User: How does this nanobody sit on its target, acylphosphatase from Halorhodospira halophila?

Target: MTTTQEKTRCTISGRVQGVCFRAATQEQAVRLGVTGYARNLRDGRVEVLACGPPEAVAQLREWLHEGPPAATVESVACEPADDPAPAEFSVG

Starting nanobody: QLQLVESGGGLVQPGGSLRLSCEASGFILGIFSMGWYRQAPGKQRELVAFIRYGGSTNYADSVKGRFTISRDNAKNTVYLQMNSLRPEDTAIYYCAKYSRIYDGGKLIEAKYWGKGTPVTVSS

Co-folded model of the target and the binder:
């Protein structure tokens, strides 16, 4: 059986810093079995690396368009990533 | 394949109780907002209760204090506990998954529906 892993980097725009976005993303990622990270960018965006089964990554990407209640997500732009897959999902 | 299957509907007397269940497959229910809607004959489908992934809830004024939405993430199921039922609660009840996605640069709100479970409250 061939196991497929996806690695995707997403950049989230909007009112997404200071609203628990990274912690909420980590919570969903852990439930989905997705590893990677969520970190704030200097320009006010959040960057998310998502590594895992394609169907789990797809669900995380869908959730990123909503975010936690205090967030206002304006866009989610994702691209394939070459990053080594981390063992866990961290917040930076 | 995404599926929502409602159950628990039936015939009940006014003042009675029912618990509706909506079992999800093809996605992890606990990471999305979910809702219960109802549609009486000749009327538009209306929101009854909704629960965000973080657990906050909201209810239609007509059901506040009588209905409770909840979920069990281990069973991938959302529930609607309906107490003190009235004849005007008679409707087909639908489970819905909420999605917000970009389509061609536009943010689109989408709902994915179950097949519905009928509830009749006879006077």
């Amino acid at each position: 059986m061939t196991t497929t892993q996806e690695k995707t980097r997403c950049t989230i725009s909007g009112r997404v810093q200071g609203v628990c976005f990274r912690a909420a993303t980590q919570e969903q990622a852990v439930r989905l079995g997705v590893t990677g990270y969520a970190r704030n960018l200097r320009d006010g965006r959040v960057e998310v690396l998502a590594c895992g089964p394609p169907e789990a990554v797809a669900q995380l990407r869908e959730w990123l368009h909503e975010g936690p209640p205090a967030a206002t997500v304006e866009s989610v732009a994702c691209e394939p990533a070459d990053d080594p897959a981390p063992a866990e999902f961290s917040v930076g | 394949q995404l599926q929502l299957v409602e159950s628990g509907g039936g015939l009940v007397q006014p003042g009675g109780s029912l618990r509706l269940s909506c079992e999800a497959s093809g996605f992890i229910l606990g990471i999305f907002s979910m809702g219960w809607y109802r549609q009486a004959p000749g009327k538009q489908r209306e929101l009854v209760a909704f629960i965000r992934y973080g657990g906050s809830t909201n209810y239609a004024d007509s059901v506040k204090g009588r209905f409770t939405i909840s979920r069990d993430n281990a069973k991938n199921t959302v529930y609607l506990q309906m107490n003190s039922l009235r004849p005007e609660d008679t409707a087909i009840y639908y489970c819905a998954k909420y999605s917000r996605i970009y389509d061609g640069g536009k943010l689109i709100e989408a709902k994915y529906w179950g097949k519905g479970t009928p509830v009749t409250v006879s006077s």

Expert: It rests mainly against the target's helices. The binder's I31, F32 and Y53 cover a patch formed by target Q28, R31, L32, Q59, E62, W63 and P68. Binder K97 and S99 engage the target's acidic E62, while S33 and R52 engage E66. All structures and outcomes here are computed predictions, not measurements.

User: Is the binder mutant K97S+S99K predicted to help or hurt binding?

Expert: In CDR3, K97 forms a salt bridge with target E62, and S99 hydrogen-bonds to it. The pair hurts predicted binding badly, so the starting design stays. No reliable pose emerges, which suggests the charge cannot simply move along the loop.

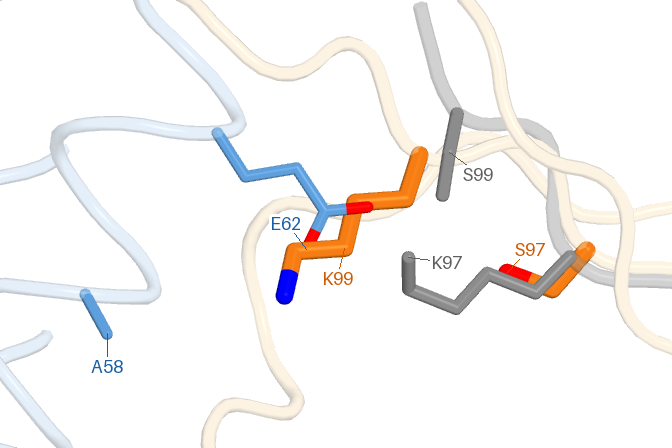
K97S+S99K laid onto the earlier pose near target A58 and E62, with old side chains gray, new ones orange and target residues blue. These views use one predicted model apiece and draw its polar contacts as dashes; the text follows the consensus of the predictions, so the two can differ.

User: Does G54T reduce predicted affinity?

Expert: G54, in CDR2, has no stable contact. Predicted affinity increases, making this the best design so far. T54 rests against target P69, probably adding useful surface, although binder Y102 loses its contacts with target E74 and S75.

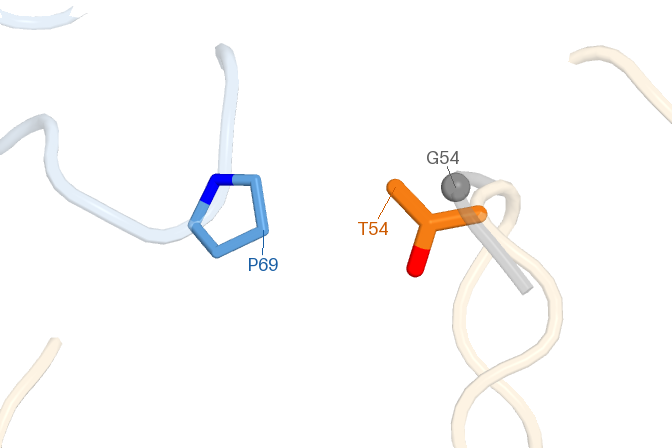
G54T beside target P69.

User: True or false: adding I101V would boost modelled affinity.

Expert: I101, in CDR3, has no lasting contact. False; modelled affinity stays about level, and the swap is set aside. Valine finds no steady partner either, though binder R100 and L107 now touch target H65.

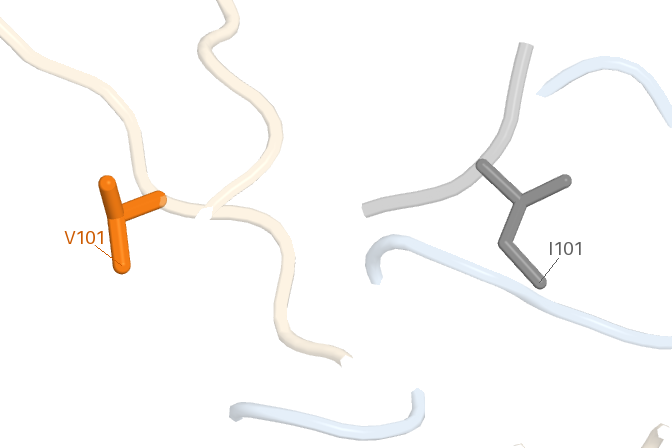
I101V, with the old binder laid onto the new pose.

User: Should Y98L+I101V help or hurt predicted binding?

Expert: In CDR3, Y98 only grazes target E62, and I101 has no steady partner. The pair helps predicted binding greatly, and both swaps join G54T. L98 makes no stable contact, V101 brushes target E66, and binder R52 and R100 now meet target P69 and H65, respectively. Since I101V alone changes little, Y98L seems responsible, alone or together with valine, perhaps by reshaping the loop.

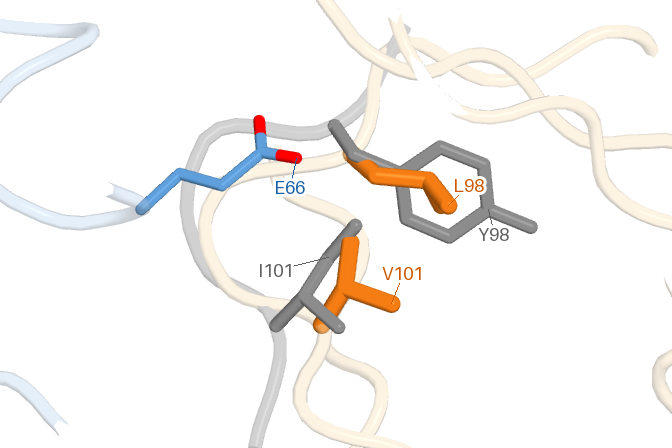
Y98L+I101V with target E66.

User: Does I31M lower expected affinity?

Expert: I31, in CDR1, nestles against target Q28, R31 and L32, and its backbone hydrogen-bonds to Q28. Yes, expected affinity falls sharply. Methionine also reaches target Q59 and W63, but binder Y53 loses target Q28. The longer side chain may disturb a close fit.

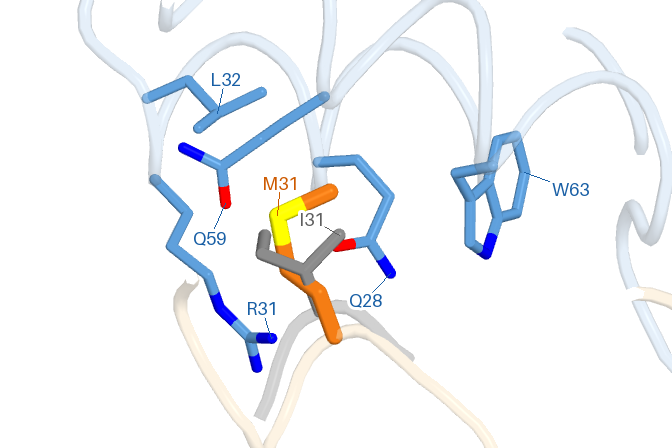
I31M among target Q28, R31, L32, Q59 and W63.

User: True or false: L107R would raise predicted affinity.

Expert: L107, in CDR3, has no regular contact. False; predicted affinity goes down. Arginine has none either. Binder R100 trades target H65 for hydrogen bonds to the E66 and P68 backbones, and binder K111 loses a salt bridge with target E62, so the harm may be indirect.

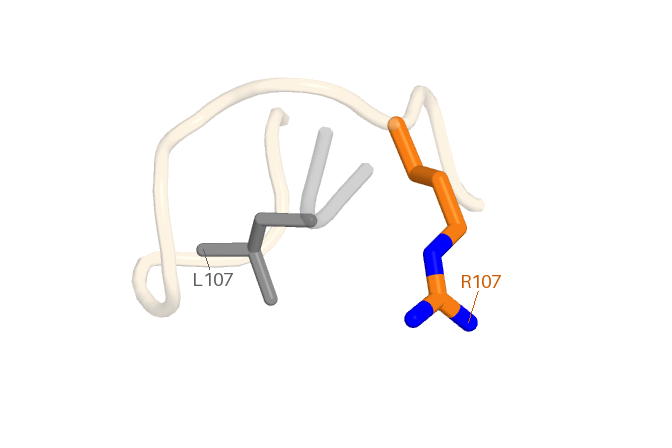
L107R, with no target residue close enough to draw.

User: Does K97H+Y102T help or hurt modelled binding?

Expert: K97 pairs with target E62, and Y102, also in CDR3, leans on target T72. Modelled binding suffers greatly. Neither replacement holds a contact, though binder F27 and K111 gain some. Histidine is shorter than lysine and mostly uncharged, which could explain the lost bridge, but either swap may contribute to the drop.

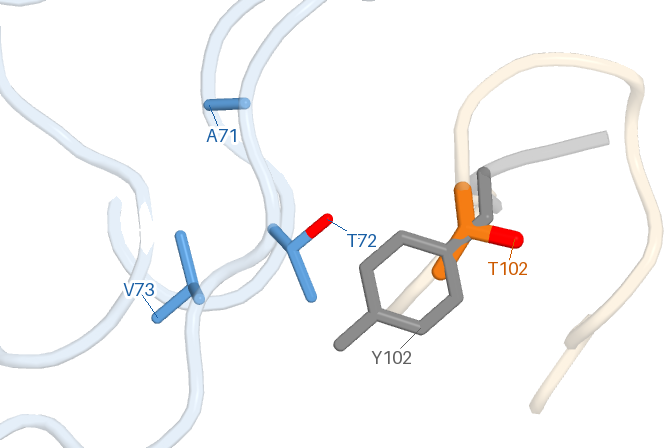
Y102T near target A71, T72 and V73.

User: Does T54V reduce computed affinity?

Expert: T54 sits against target P69. Yes, computed affinity decreases. The similarly sized valine keeps that contact, and binder I31 gains target W63, so the contacts don't explain the loss. Threonine's hydroxyl may suit a partly exposed position better.

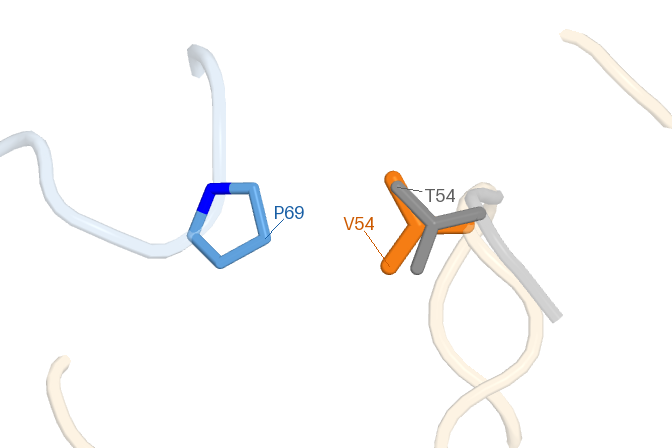
T54V beside target P69.

User: True or false: Y53N would strengthen predicted binding.

Expert: Y53, in CDR2, lies across target Q28, W63, E66 and P68. False; predicted binding is far weaker. Asparagine only skims Q28 and W63, and binder I31 loses its hydrogen bond to Q28. A small amide probably cannot fill the ring's space.

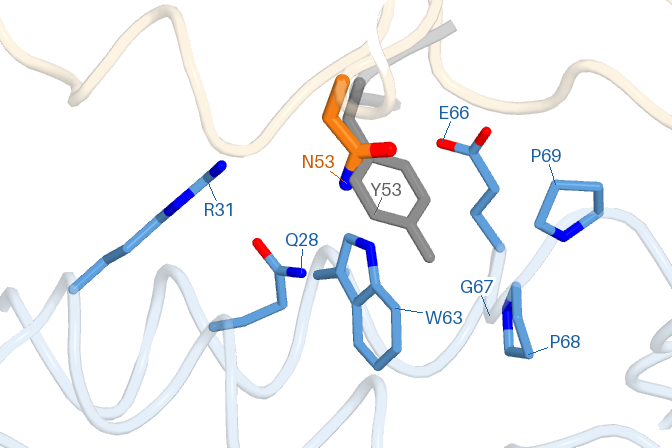
Y53N with target residues including Q28, W63, E66 and P68.

User: Is I31H expected to help or hurt binding?

Expert: I31 fits against target Q28, R31 and L32. The swap is expected to hurt severely, and the binder cannot be placed with confidence. A polar ring may be a poor match for L32 and the hydrocarbon stretches of its neighbours.

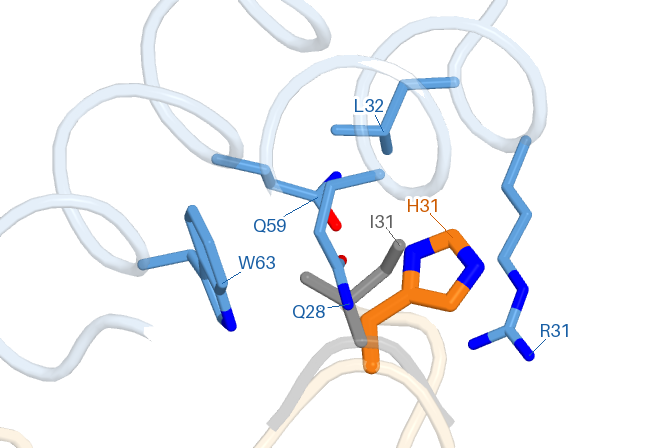
I31H near target Q28, R31, L32, Q59 and W63.

User: Does R52L+Y53H lower modelled affinity?

Expert: In CDR2, R52 touches target P69, while Y53 spans target Q28, W63, E66 and P68. Yes, modelled affinity drops steeply, with no dependable pose. Losing the positive charge, shrinking the ring, or both could be responsible.

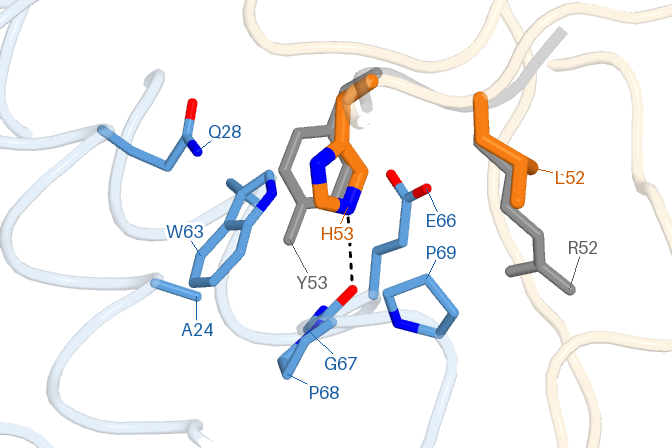
R52L+Y53H with target residues including Q28, W63, E66 and P69.

User: True or false: I31F would boost expected affinity.

Expert: I31 contacts target Q28, R31 and L32. False; expected affinity falls a long way. Phenylalanine keeps R31, L32 and the backbone hydrogen bond but no longer packs against Q28. Binder G30 also loses its bond to target R31, though new hydrogen bonds form elsewhere. With methionine and histidine also faring badly, this spot seems to favor isoleucine's compact, branched shape.

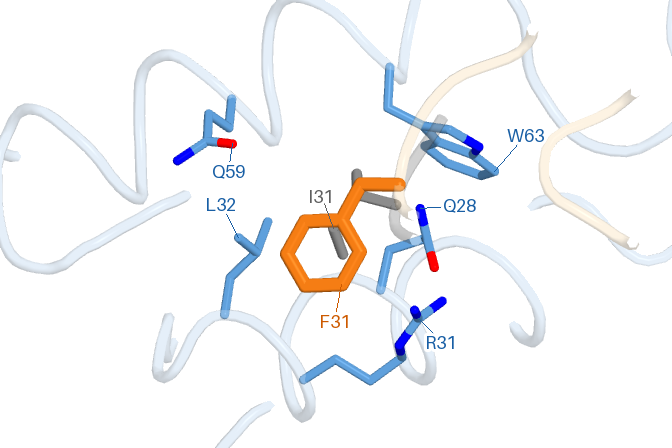
I31F among target Q28, R31, L32, Q59 and W63.

User: Would Y102G+L107R help or hurt predicted binding?

Expert: Y102 rests on target T72, while L107 has no steady partner. The pair hurts predicted binding. Neither new residue holds a contact, and binder R52, Y53 and R100 lose target P69, E66 and H65, respectively. L107R is unfavorable alone, so glycine's share is unclear.

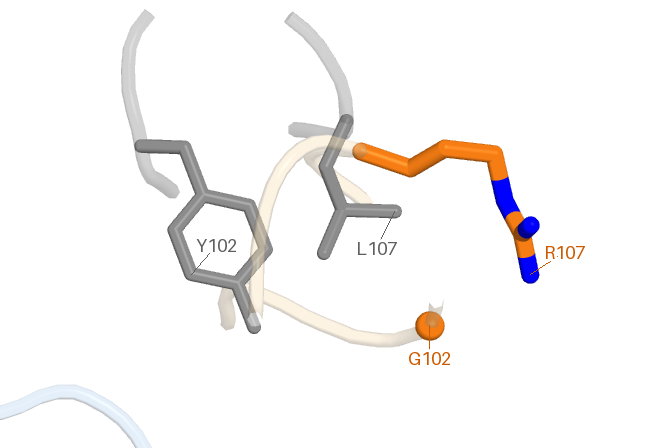
Y102G+L107R, with the old binder laid onto the new pose.

User: Does R100M reduce predicted affinity?

Expert: R100, in CDR3, lies against target H65. Yes, predicted affinity declines. Methionine contacts target E66 instead, and binder I31 loses its hydrogen bond to target Q28. New packing by binder I28 and Y102 apparently does not compensate.

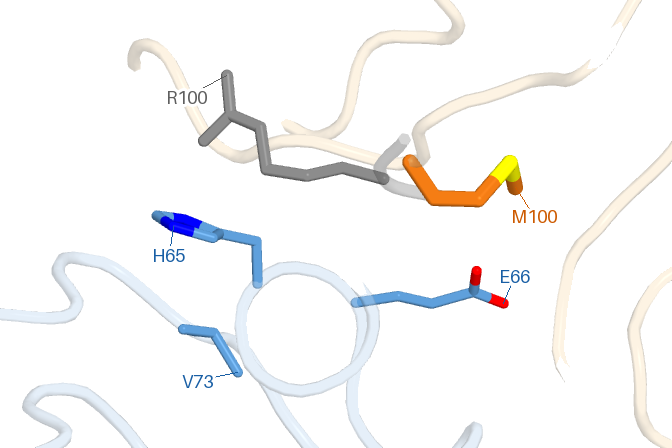
R100M near target H65, E66 and V73.

User: True or false: K97R would raise computed affinity.

Expert: K97 forms the salt bridge with target E62. True; computed affinity goes up, and this mutant becomes the best design so far. Arginine keeps the bridge, although binder R100 loses target H65. Its longer reach and broader charged group may meet the carboxylate more comfortably.

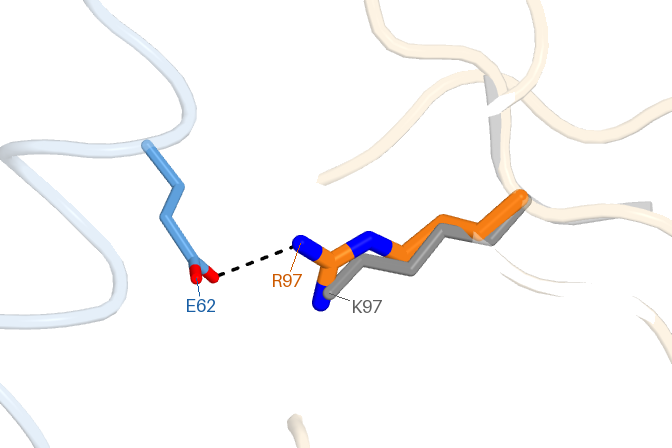
K97R beside target E62.

User: Does R52S+Y112T help or hurt modelled binding?

Expert: R52 touches target P69, and Y112, in CDR3, hydrogen-bonds to target E62. The pair hurts modelled binding badly. Neither replacement keeps a stable contact, probably because both are too short, but their effects cannot be separated.

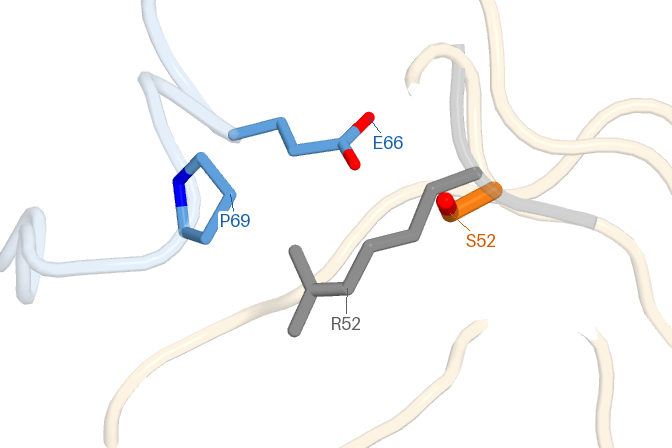
R52S near target E66 and P69.

User: Does Y53I lower expected affinity?

Expert: Y53 now covers target Q28, W63 and E66. Yes, expected affinity plunges, and no trustworthy pose remains. Taken with Y53N, this suggests the site needs tyrosine's broad ring, and that hydrophobicity alone is not enough.

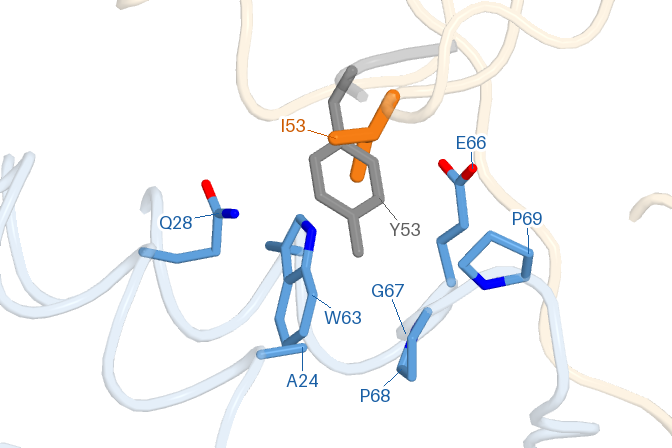
Y53I with target residues including Q28, W63, E66 and P68.

User: True or false: G30A would boost predicted affinity.

Expert: G30, in CDR1, hydrogen-bonds to target R31 through its backbone. False; predicted affinity holds roughly steady, so glycine stays. Alanine keeps the bond, and binder I31 gains target W63. The methyl group is probably tolerated because the bond needs only the backbone.

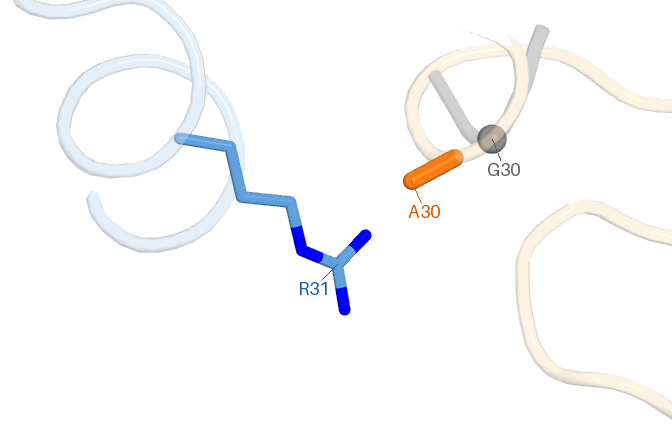
G30A beside target R31.

User: Which design comes out best overall?

Expert: The one carrying G54T+K97R+Y98L+I101V, which is predicted to bind far better than the start.

Final nanobody: QLQLVESGGGLVQPGGSLRLSCEASGFILGIFSMGWYRQAPGKQRELVAFIRYTGSTNYADSVKGRFTISRDNAKNTVYLQMNSLRPEDTAIYYCARLSRVYDGGKLIEAKYWGKGTPVTVSS

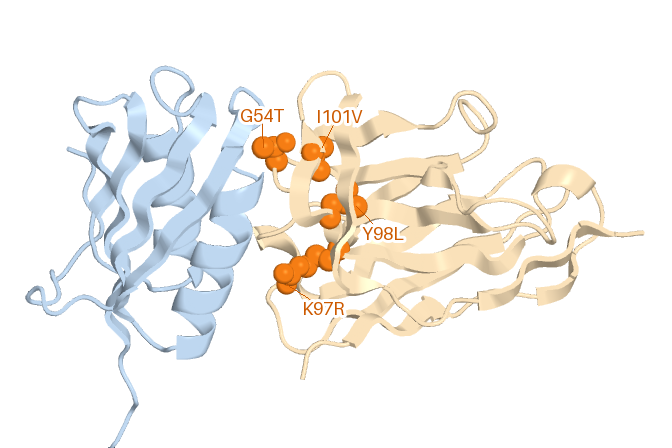
The whole final complex, with the target pale blue, the binder pale orange and side chains that differ from the start as orange spheres.

User: What does this target want from a binder?

Expert: The predictions favor a closely fitted core on the target's helices: compact, branched I31 against target Q28, R31 and L32, and aromatic Y53 across target Q28, W63 and E66. Binder F32 also covers W63, though no swap tests it.

Target E62 appears to want a long, positive side chain at binder position 97, with arginine ahead of lysine, and it also takes a hydrogen bond from binder Y112. Beside target P69, which binder R52 also touches, small polar T54 does better than glycine or valine. Within CDR3, the predictions favor keeping R100 and using L98 alongside V101, even though L98 has no stable target contact.

They disfavor long or ring-shaped side chains at binder position 31, smaller replacements for Y53, arginine at 107, and combinations that remove the charge at 97 or shorten both R52 and Y112.